# Refining an antibody against PriB

A phenylalanine set among acidic residues near the C terminus marks this site on the replication restart protein PriB. The structures and binding outcomes described here all come from computation rather than measurement.

Target: MVTTNRLVLSGTVCKTPVRKVSPSGIPHCQFVLEHRSTQQEAGFSRQTWCRMPIVVSGQQSQALTHSITVGSQLTVEGFISCHQGRNGLNKLVLHAEQIEFIDSGD

Starting antibody Fv: VH: EVQLVQSGAEVKKPGSSVKVSCKASGYTFQHYSISWVRQAPGQGLEWMGEIVRLKGTTYYAQKFQGRVTITADESTSTAYMELSSLRSEDTAVYYCARLRFLTSYLDYWGQGTLVTVSS VL: NFMLTQPHSVSESPGKTVTISCTRSSGSILSDYLQWYQQRPGSAPTTVIYRGSNRPSGVPDRFSGSIDSSSNSASLTISGLKTEDEADYYCQSYDFSSRGIVFGGGTKLTVL

A model of the two together, with the target as the first chain:
């Protein structure tokens, strides 16, 4: 049985967070984290980038999200899942379990 | 500047409980996690547990599971560690530290709280 | 579920270089999850290295950290030793399986 589903990603918030409440009454905050880095792969440097949709779910998690704006630099940990988009194509979403702000003094 | 200021030294009898406070200032308290580490006299550092943002999830070292409770009060920017059923081997200095959870880095430490357990 | 093993003590003369090792017993040592703390007597620990090789502001560049994958160990190297470097040094990592912090046993550095 495979049980591990953990992704850690650092980046900059590139779209204004959107707040929604699901039909079950659960609040959500959704935003997009843009990642750019240089990684080593098979002995070569590779520039990487992605835009990862993030969702923060649950009442107890919403307070921190009020500090998140476009330009916020964050590290997000959580689990990933595919969600069917409006065009019928699946997209990956990172369900946040932990979020840390990247301070300029790091 | 980031500061973690802990409550004062305590003398406790075996079987009782202690609750140590850790008041944070100089940063946005809810943006960072808090870890608790103790050090018995002449011994090394021993991790006890932590309370982690975003959801306030707690993780406890197996040795302390069932005896330790870690909480946080956002309105006062204060974390707490309560250790119950105290024994003489619980005599130690108890530290809180600000946790960068995603790297496990303890970047700022409180001054320590001496808890002495004696009959 | 793993241990970090450090020498109990090391000593060296002022101006010289010392290296303190930290060996992980099982699983690969991970630089992104490896810190070094200095603790002077009667004081709380302070960070000298985080994430394998990074120095916090205020830590002199004579402190350096490295990882050796072949021996599954990390090293803290202190060059140009000063008497004020006399302290206990702890390495620290993270156990993902138990979701807990792991400290090494500590190394007492004496500067003679």

Numbering runs sequentially along each chain. Initially, heavy L54 nestles between a target helix and strands, heavy F101 and L102 lie across the strands, and heavy Y32 and R100 reach the acidic tail. Each design is compared with the parent, the best design so far.

Design 1. Heavy L54P+F101Y reduces predicted binding. In the parent, heavy L54 rests against target V56, L64 and I99, and heavy F101 against target E77, Q98 and E100. Proline may distort the loop, or tyrosine's hydroxyl may fit poorly, but the model gives no reliable pose to tell which.

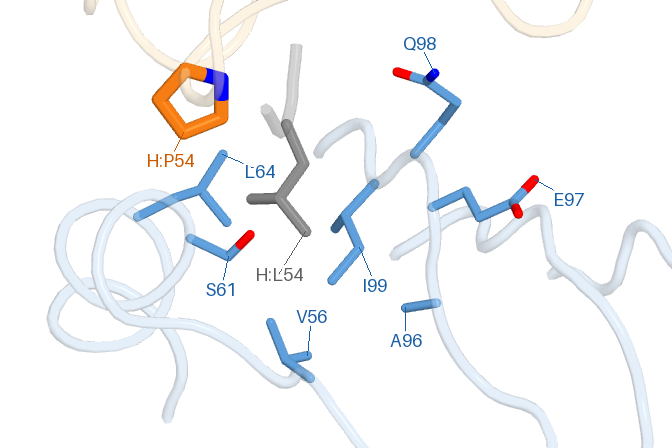
Heavy L54P on the parent's pose, with the old side chain gray, the new one orange, and target residues including V56, L64 and I99 blue. Only one of the repeated predictions is pictured each time, with dashes for its possible hydrogen bonds; only those that persist from model to model count as bonds in the text.

Design 2. Heavy Y32K+T57R scores above the parent. Heavy Y32 offers only a hydrogen bond to target D103, whereas lysine forms salt bridges with target D103 and D106, contacts target E100 and hydrogen-bonds to the target F101 backbone. Heavy R57 adds a salt bridge to target E97, despite lying near the positive target R6. Positive charge seems to suit these acidic groups, though neither mutation is tested alone. Both carry forward.

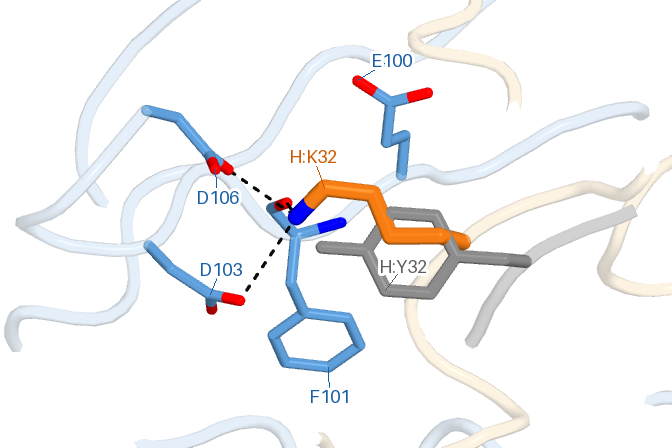
Heavy Y32K with target E100, F101, D103 and D106.

Design 3. With heavy L54N+Y59L+R100Y+F101Q, predicted binding is greatly reduced. The parent's heavy Y59 only grazes the target, but heavy L54 and F101 make broad contacts and heavy R100 leans on target D106. No dependable pose emerges. Making two hydrophobic anchors polar while removing a charge plausibly takes away too much.

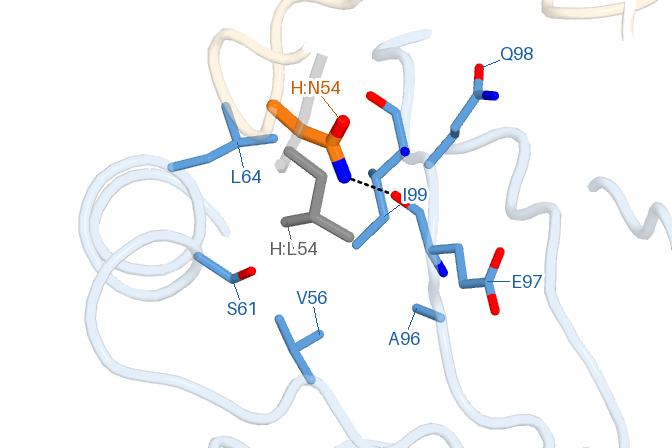
Heavy L54N with target V56, L64 and I99.

Design 4. Heavy K32V+L54Y+K55M+R100Y scores far below the parent. Valine cannot keep the salt bridges from heavy K32 to target D103 and D106, and tyrosine may crowd the space heavy L54 fills. Three positive charges also disappear opposite an acidic site. The pose is uncertain, so these remain possibilities.

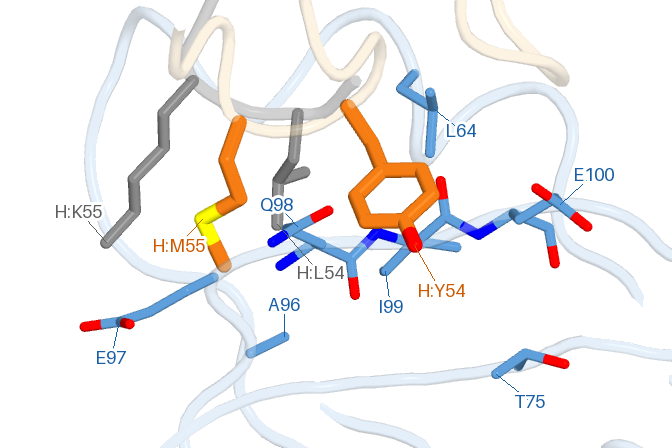
Heavy L54Y+K55M on the parent's pose, with target L64, E97, Q98 and I99.

Design 5. Heavy L102F improves predicted binding. The leucine contacts only target T75, while the ring spreads over target V8, T75, E77, Q98 and E100. Its neighbour, heavy F101, gives up packing against target E77 and E100, but the new ring's wider coverage of the strands appears to outweigh that loss. This design becomes the parent.

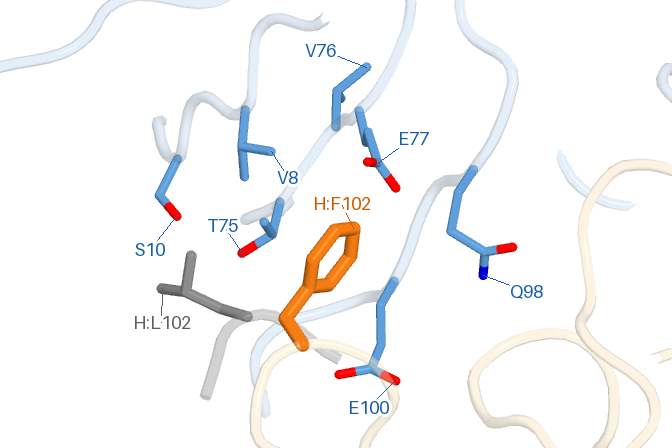
Heavy L102F with target V8, T75, E77, Q98 and E100.

Design 6. Heavy V52L+R53E sharply reduces predicted binding. In the parent, heavy V52 touches target Q98 and heavy R53 touches target L64; the variant cannot be placed with confidence. Extra bulk or a reversed charge could disturb the loop that presents heavy L54.

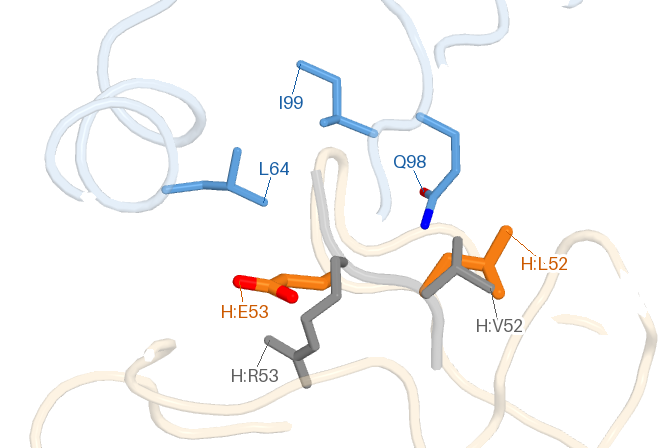
Heavy V52L+R53E with target L64, Q98 and I99.

Design 7. Heavy F101N scores far below the parent. Asparagine keeps the backbone hydrogen bond to target E100 but loses the ring's packing against target Q98. Because this mutation stands alone, it shows that the side chain matters in the model, probably by supplying a broad nonpolar face that a small amide lacks.

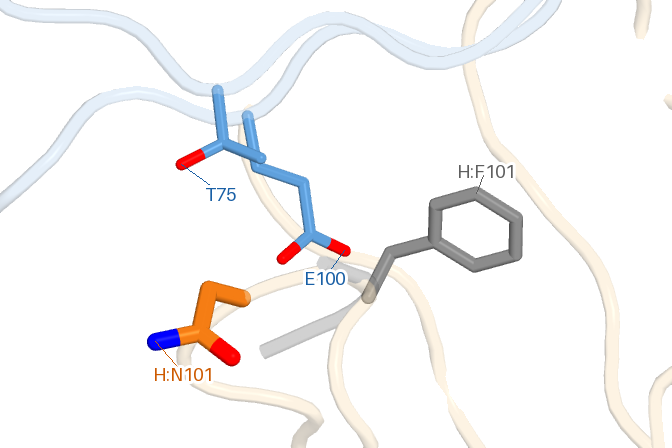
Heavy F101N with target T75 and E100, the parent laid onto the new pose.

Design 8. Under heavy L54N+K55Y, predicted binding is reduced. Heavy N54 hydrogen-bonds to the target I99 backbone but loses leucine's contacts with target V56, S61, A96 and E97. Heavy Y55 trades a hydrogen bond to target Q60 for one to the target A96 backbone, and covers target S61, E97 and Q98. The new polar contacts may not repay the lost hydrophobic packing.

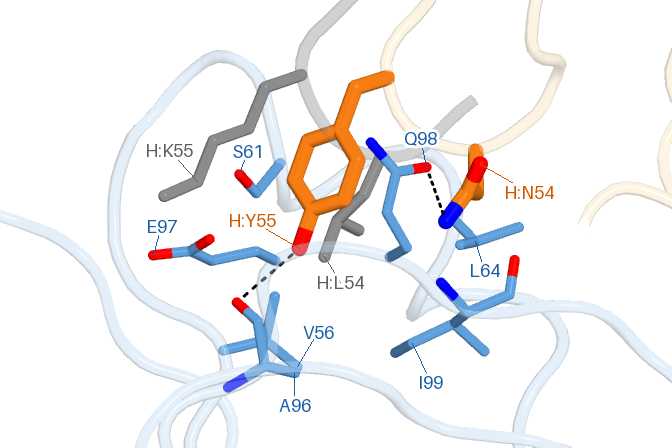
Heavy L54N+K55Y with target V56, S61, A96 and I99.

Design 9. Heavy K55S+F102E with light F96R+R99K improves predicted binding. Heavy S55 loses the backbone hydrogen bond to target Q60, and heavy E102 keeps only target V8 among the ring's contacts. Light position 96 has no stable contact before or after. Possible gains lie elsewhere: light K99 and heavy R57 are now clear of target R6, and heavy H31 gains hydrogen bonds to target F101 and D103. The contacts explain the result only partly. All four mutations enter the parent.

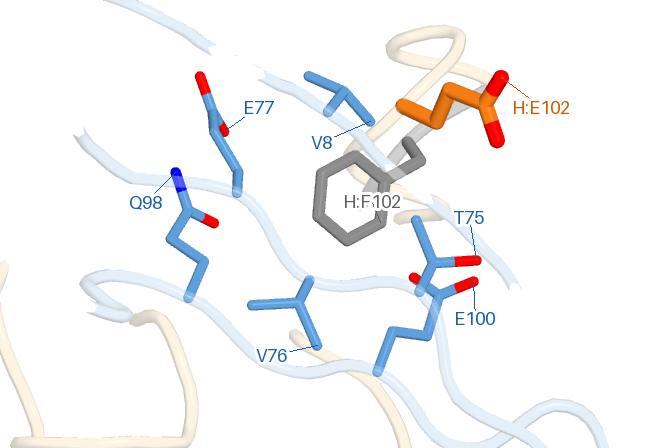
Heavy F102E with target V8, T75, E77, Q98 and E100.

Design 10. Heavy H31K+R100Y scores far below the parent. Heavy K31 still touches target F101 but loses both of histidine's hydrogen bonds. Heavy Y100 lies against target E100 without arginine's salt bridge, and heavy K32 and R98 lose their bridges to target D106. The polar network along the tail seems to loosen.

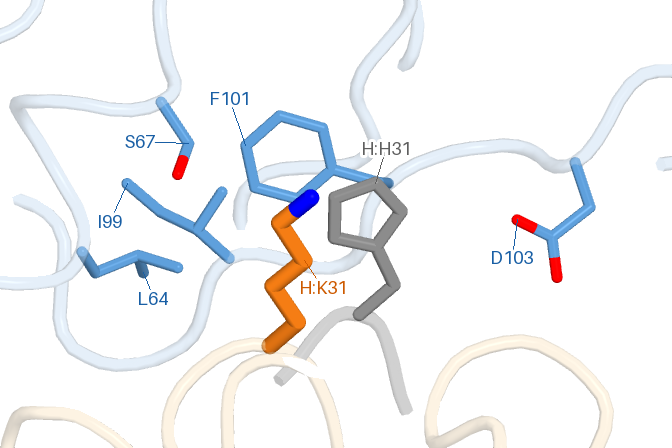
Heavy H31K with target S67, F101 and D103.

Design 11. Heavy R100H greatly reduces predicted binding. Arginine pairs with target E100 and rests on target D106, while the shorter, mostly neutral histidine only brushes them. Heavy K32 also loses its salt bridge to target D103. This single mutation suggests that the position needs reach, positive charge or both.

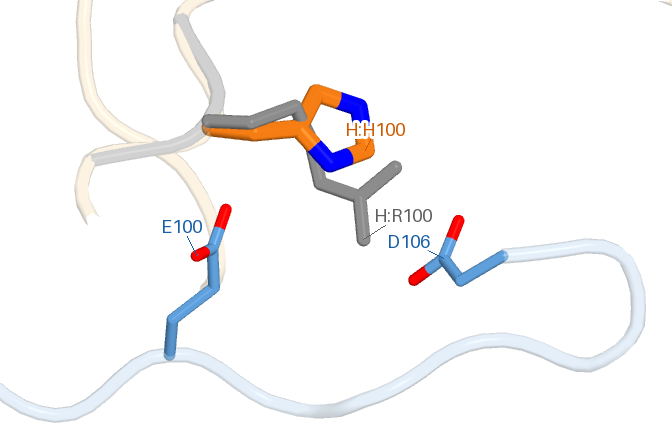
Heavy R100H with target E100 and D106.

Design 12. Heavy R100H with light G52D scores far below the parent. Histidine again scarcely reaches target E100 and D106, and heavy H31 loses its hydrogen bonds to target F101 and D103. Light position 52 makes no lasting contact in either form, so the heavy mutation is the likely cause.

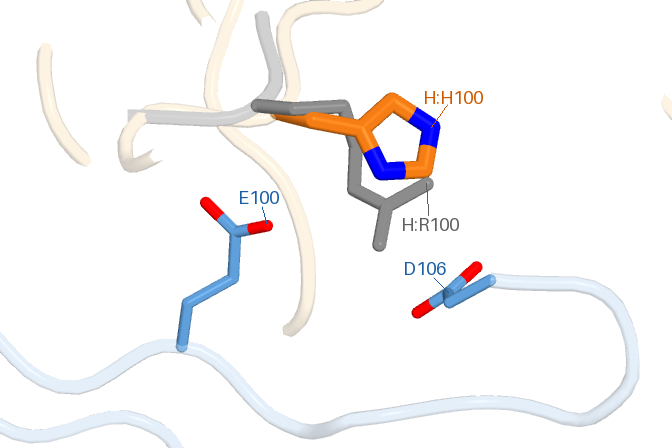
Heavy R100H beside target E100 and D106.

Design 13. For heavy S55Y+R100G+F101P with light K99R, predicted binding is greatly reduced. Glycine abandons the salt bridge to target E100, and in a shifted pose proline meets target I102 and D106 instead of the strands. Heavy Y55 gains contacts with target S57, S61 and E97, and light R99 pairs with target E77, but these apparently cannot replace the central contacts of CDR-H3.

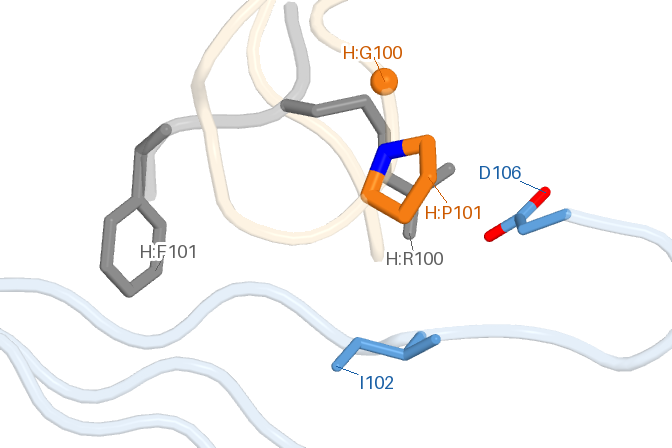
Heavy R100G+F101P with target I102 and D106, the parent laid onto the new pose.

Design 14. Heavy Q30S+L99T+R100H with light N54D scores far below the parent. Heavy S30 keeps little of glutamine's contact with target L64, while heavy position 99 stays marginal and light position 54 stays unengaged. Heavy H100 touches target D106 but lacks the salt bridge to target E100, a loss shared by every histidine variant here.

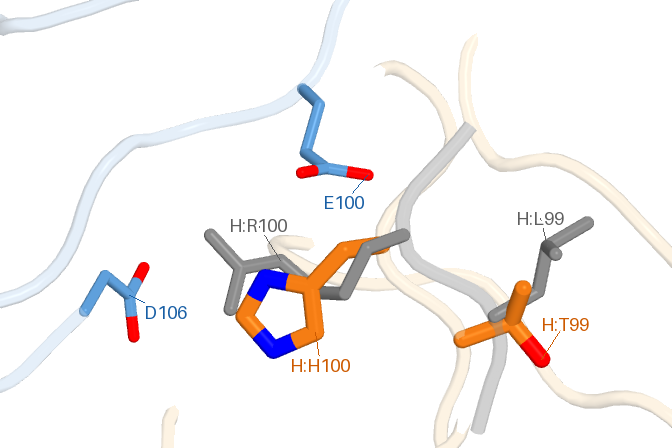
Heavy L99T+R100H with target E100 and D106.

Design 15. Heavy K32Y+S55K+R57T+E102L strongly reduces predicted binding. The pose moves, and although heavy L102 covers more of the strands, heavy Y32 replaces two salt bridges with a hydrogen bond to target D103, which heavy H31 no longer holds. These mutations restore the starting heavy chain, so the retained light mutations cannot sustain the gains by themselves.

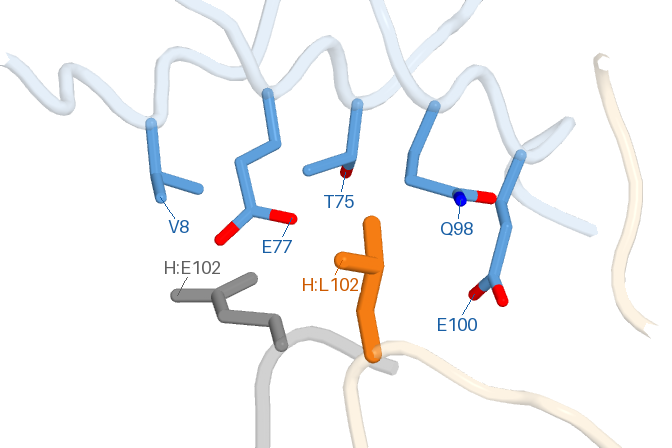
Heavy E102L with target V8, T75, E77, Q98 and E100.

Design 16. Heavy Q30N+L54E scores far below the parent. Both original side chains contact target L64, and heavy L54 also meets target V56 and I99. There is no trustworthy new pose, but burying a carboxylate among these hydrophobic residues, next to target E97, would probably be costly.

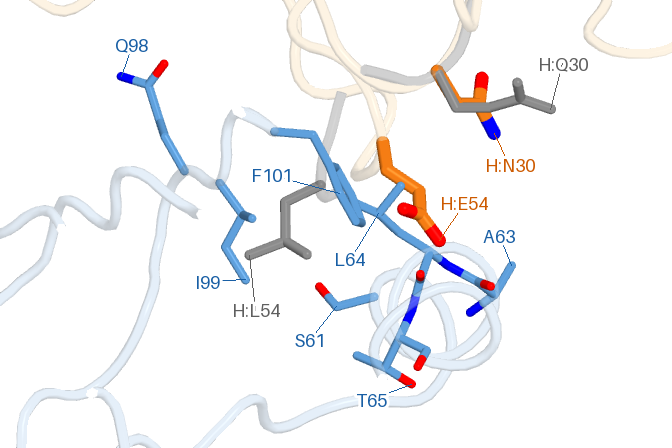
Heavy Q30N+L54E on the parent's pose, with target S61, L64 and I99.

Design 9 is the best overall, carrying heavy Y32K+K55S+T57R+L102E and light F96R+R99K. Its predicted binding is greatly improved over the start, and its interface is modelled with moderate confidence.

Final Fv: VH: EVQLVQSGAEVKKPGSSVKVSCKASGYTFQHKSISWVRQAPGQGLEWMGEIVRLSGRTYYAQKFQGRVTITADESTSTAYMELSSLRSEDTAVYYCARLRFETSYLDYWGQGTLVTVSS VL: NFMLTQPHSVSESPGKTVTISCTRSSGSILSDYLQWYQQRPGSAPTTVIYRGSNRPSGVPDRFSGSIDSSSNSASLTISGLKTEDEADYYCQSYDRSSKGIVFGGGTKLTVL

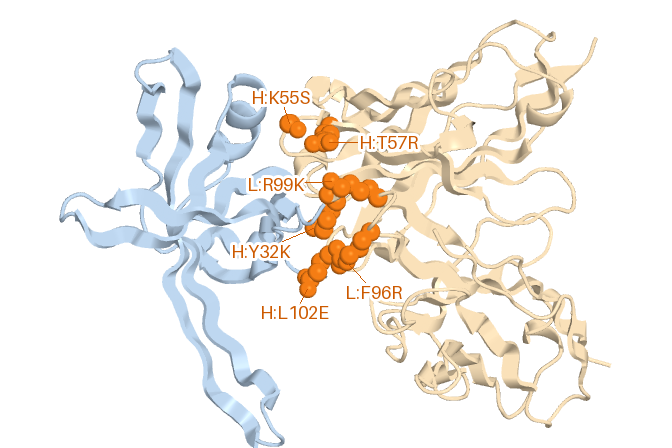
The final complex, with the target pale blue, the binder pale orange and side chains that differ from the start as orange spheres.

The predictions favor two hydrophobic anchors: leucine at heavy 54 against target V56, L64 and I99, and phenylalanine at heavy 101 over the strands near target Q98. They also favor long, positive side chains, heavy K32 and R100, facing target E100, D103 and D106, supported by heavy H31 and R98. Heavy 102 looks more tolerant: phenylalanine scores above leucine, and glutamate is accepted alongside other mutations.

The changes to avoid are replacing heavy R100, removing the ring at heavy 101 and, on evidence from combined mutations only, putting polar, bulky or proline residues at heavy 54. In these predictions, added contacts elsewhere do not make up for losing those core side chains.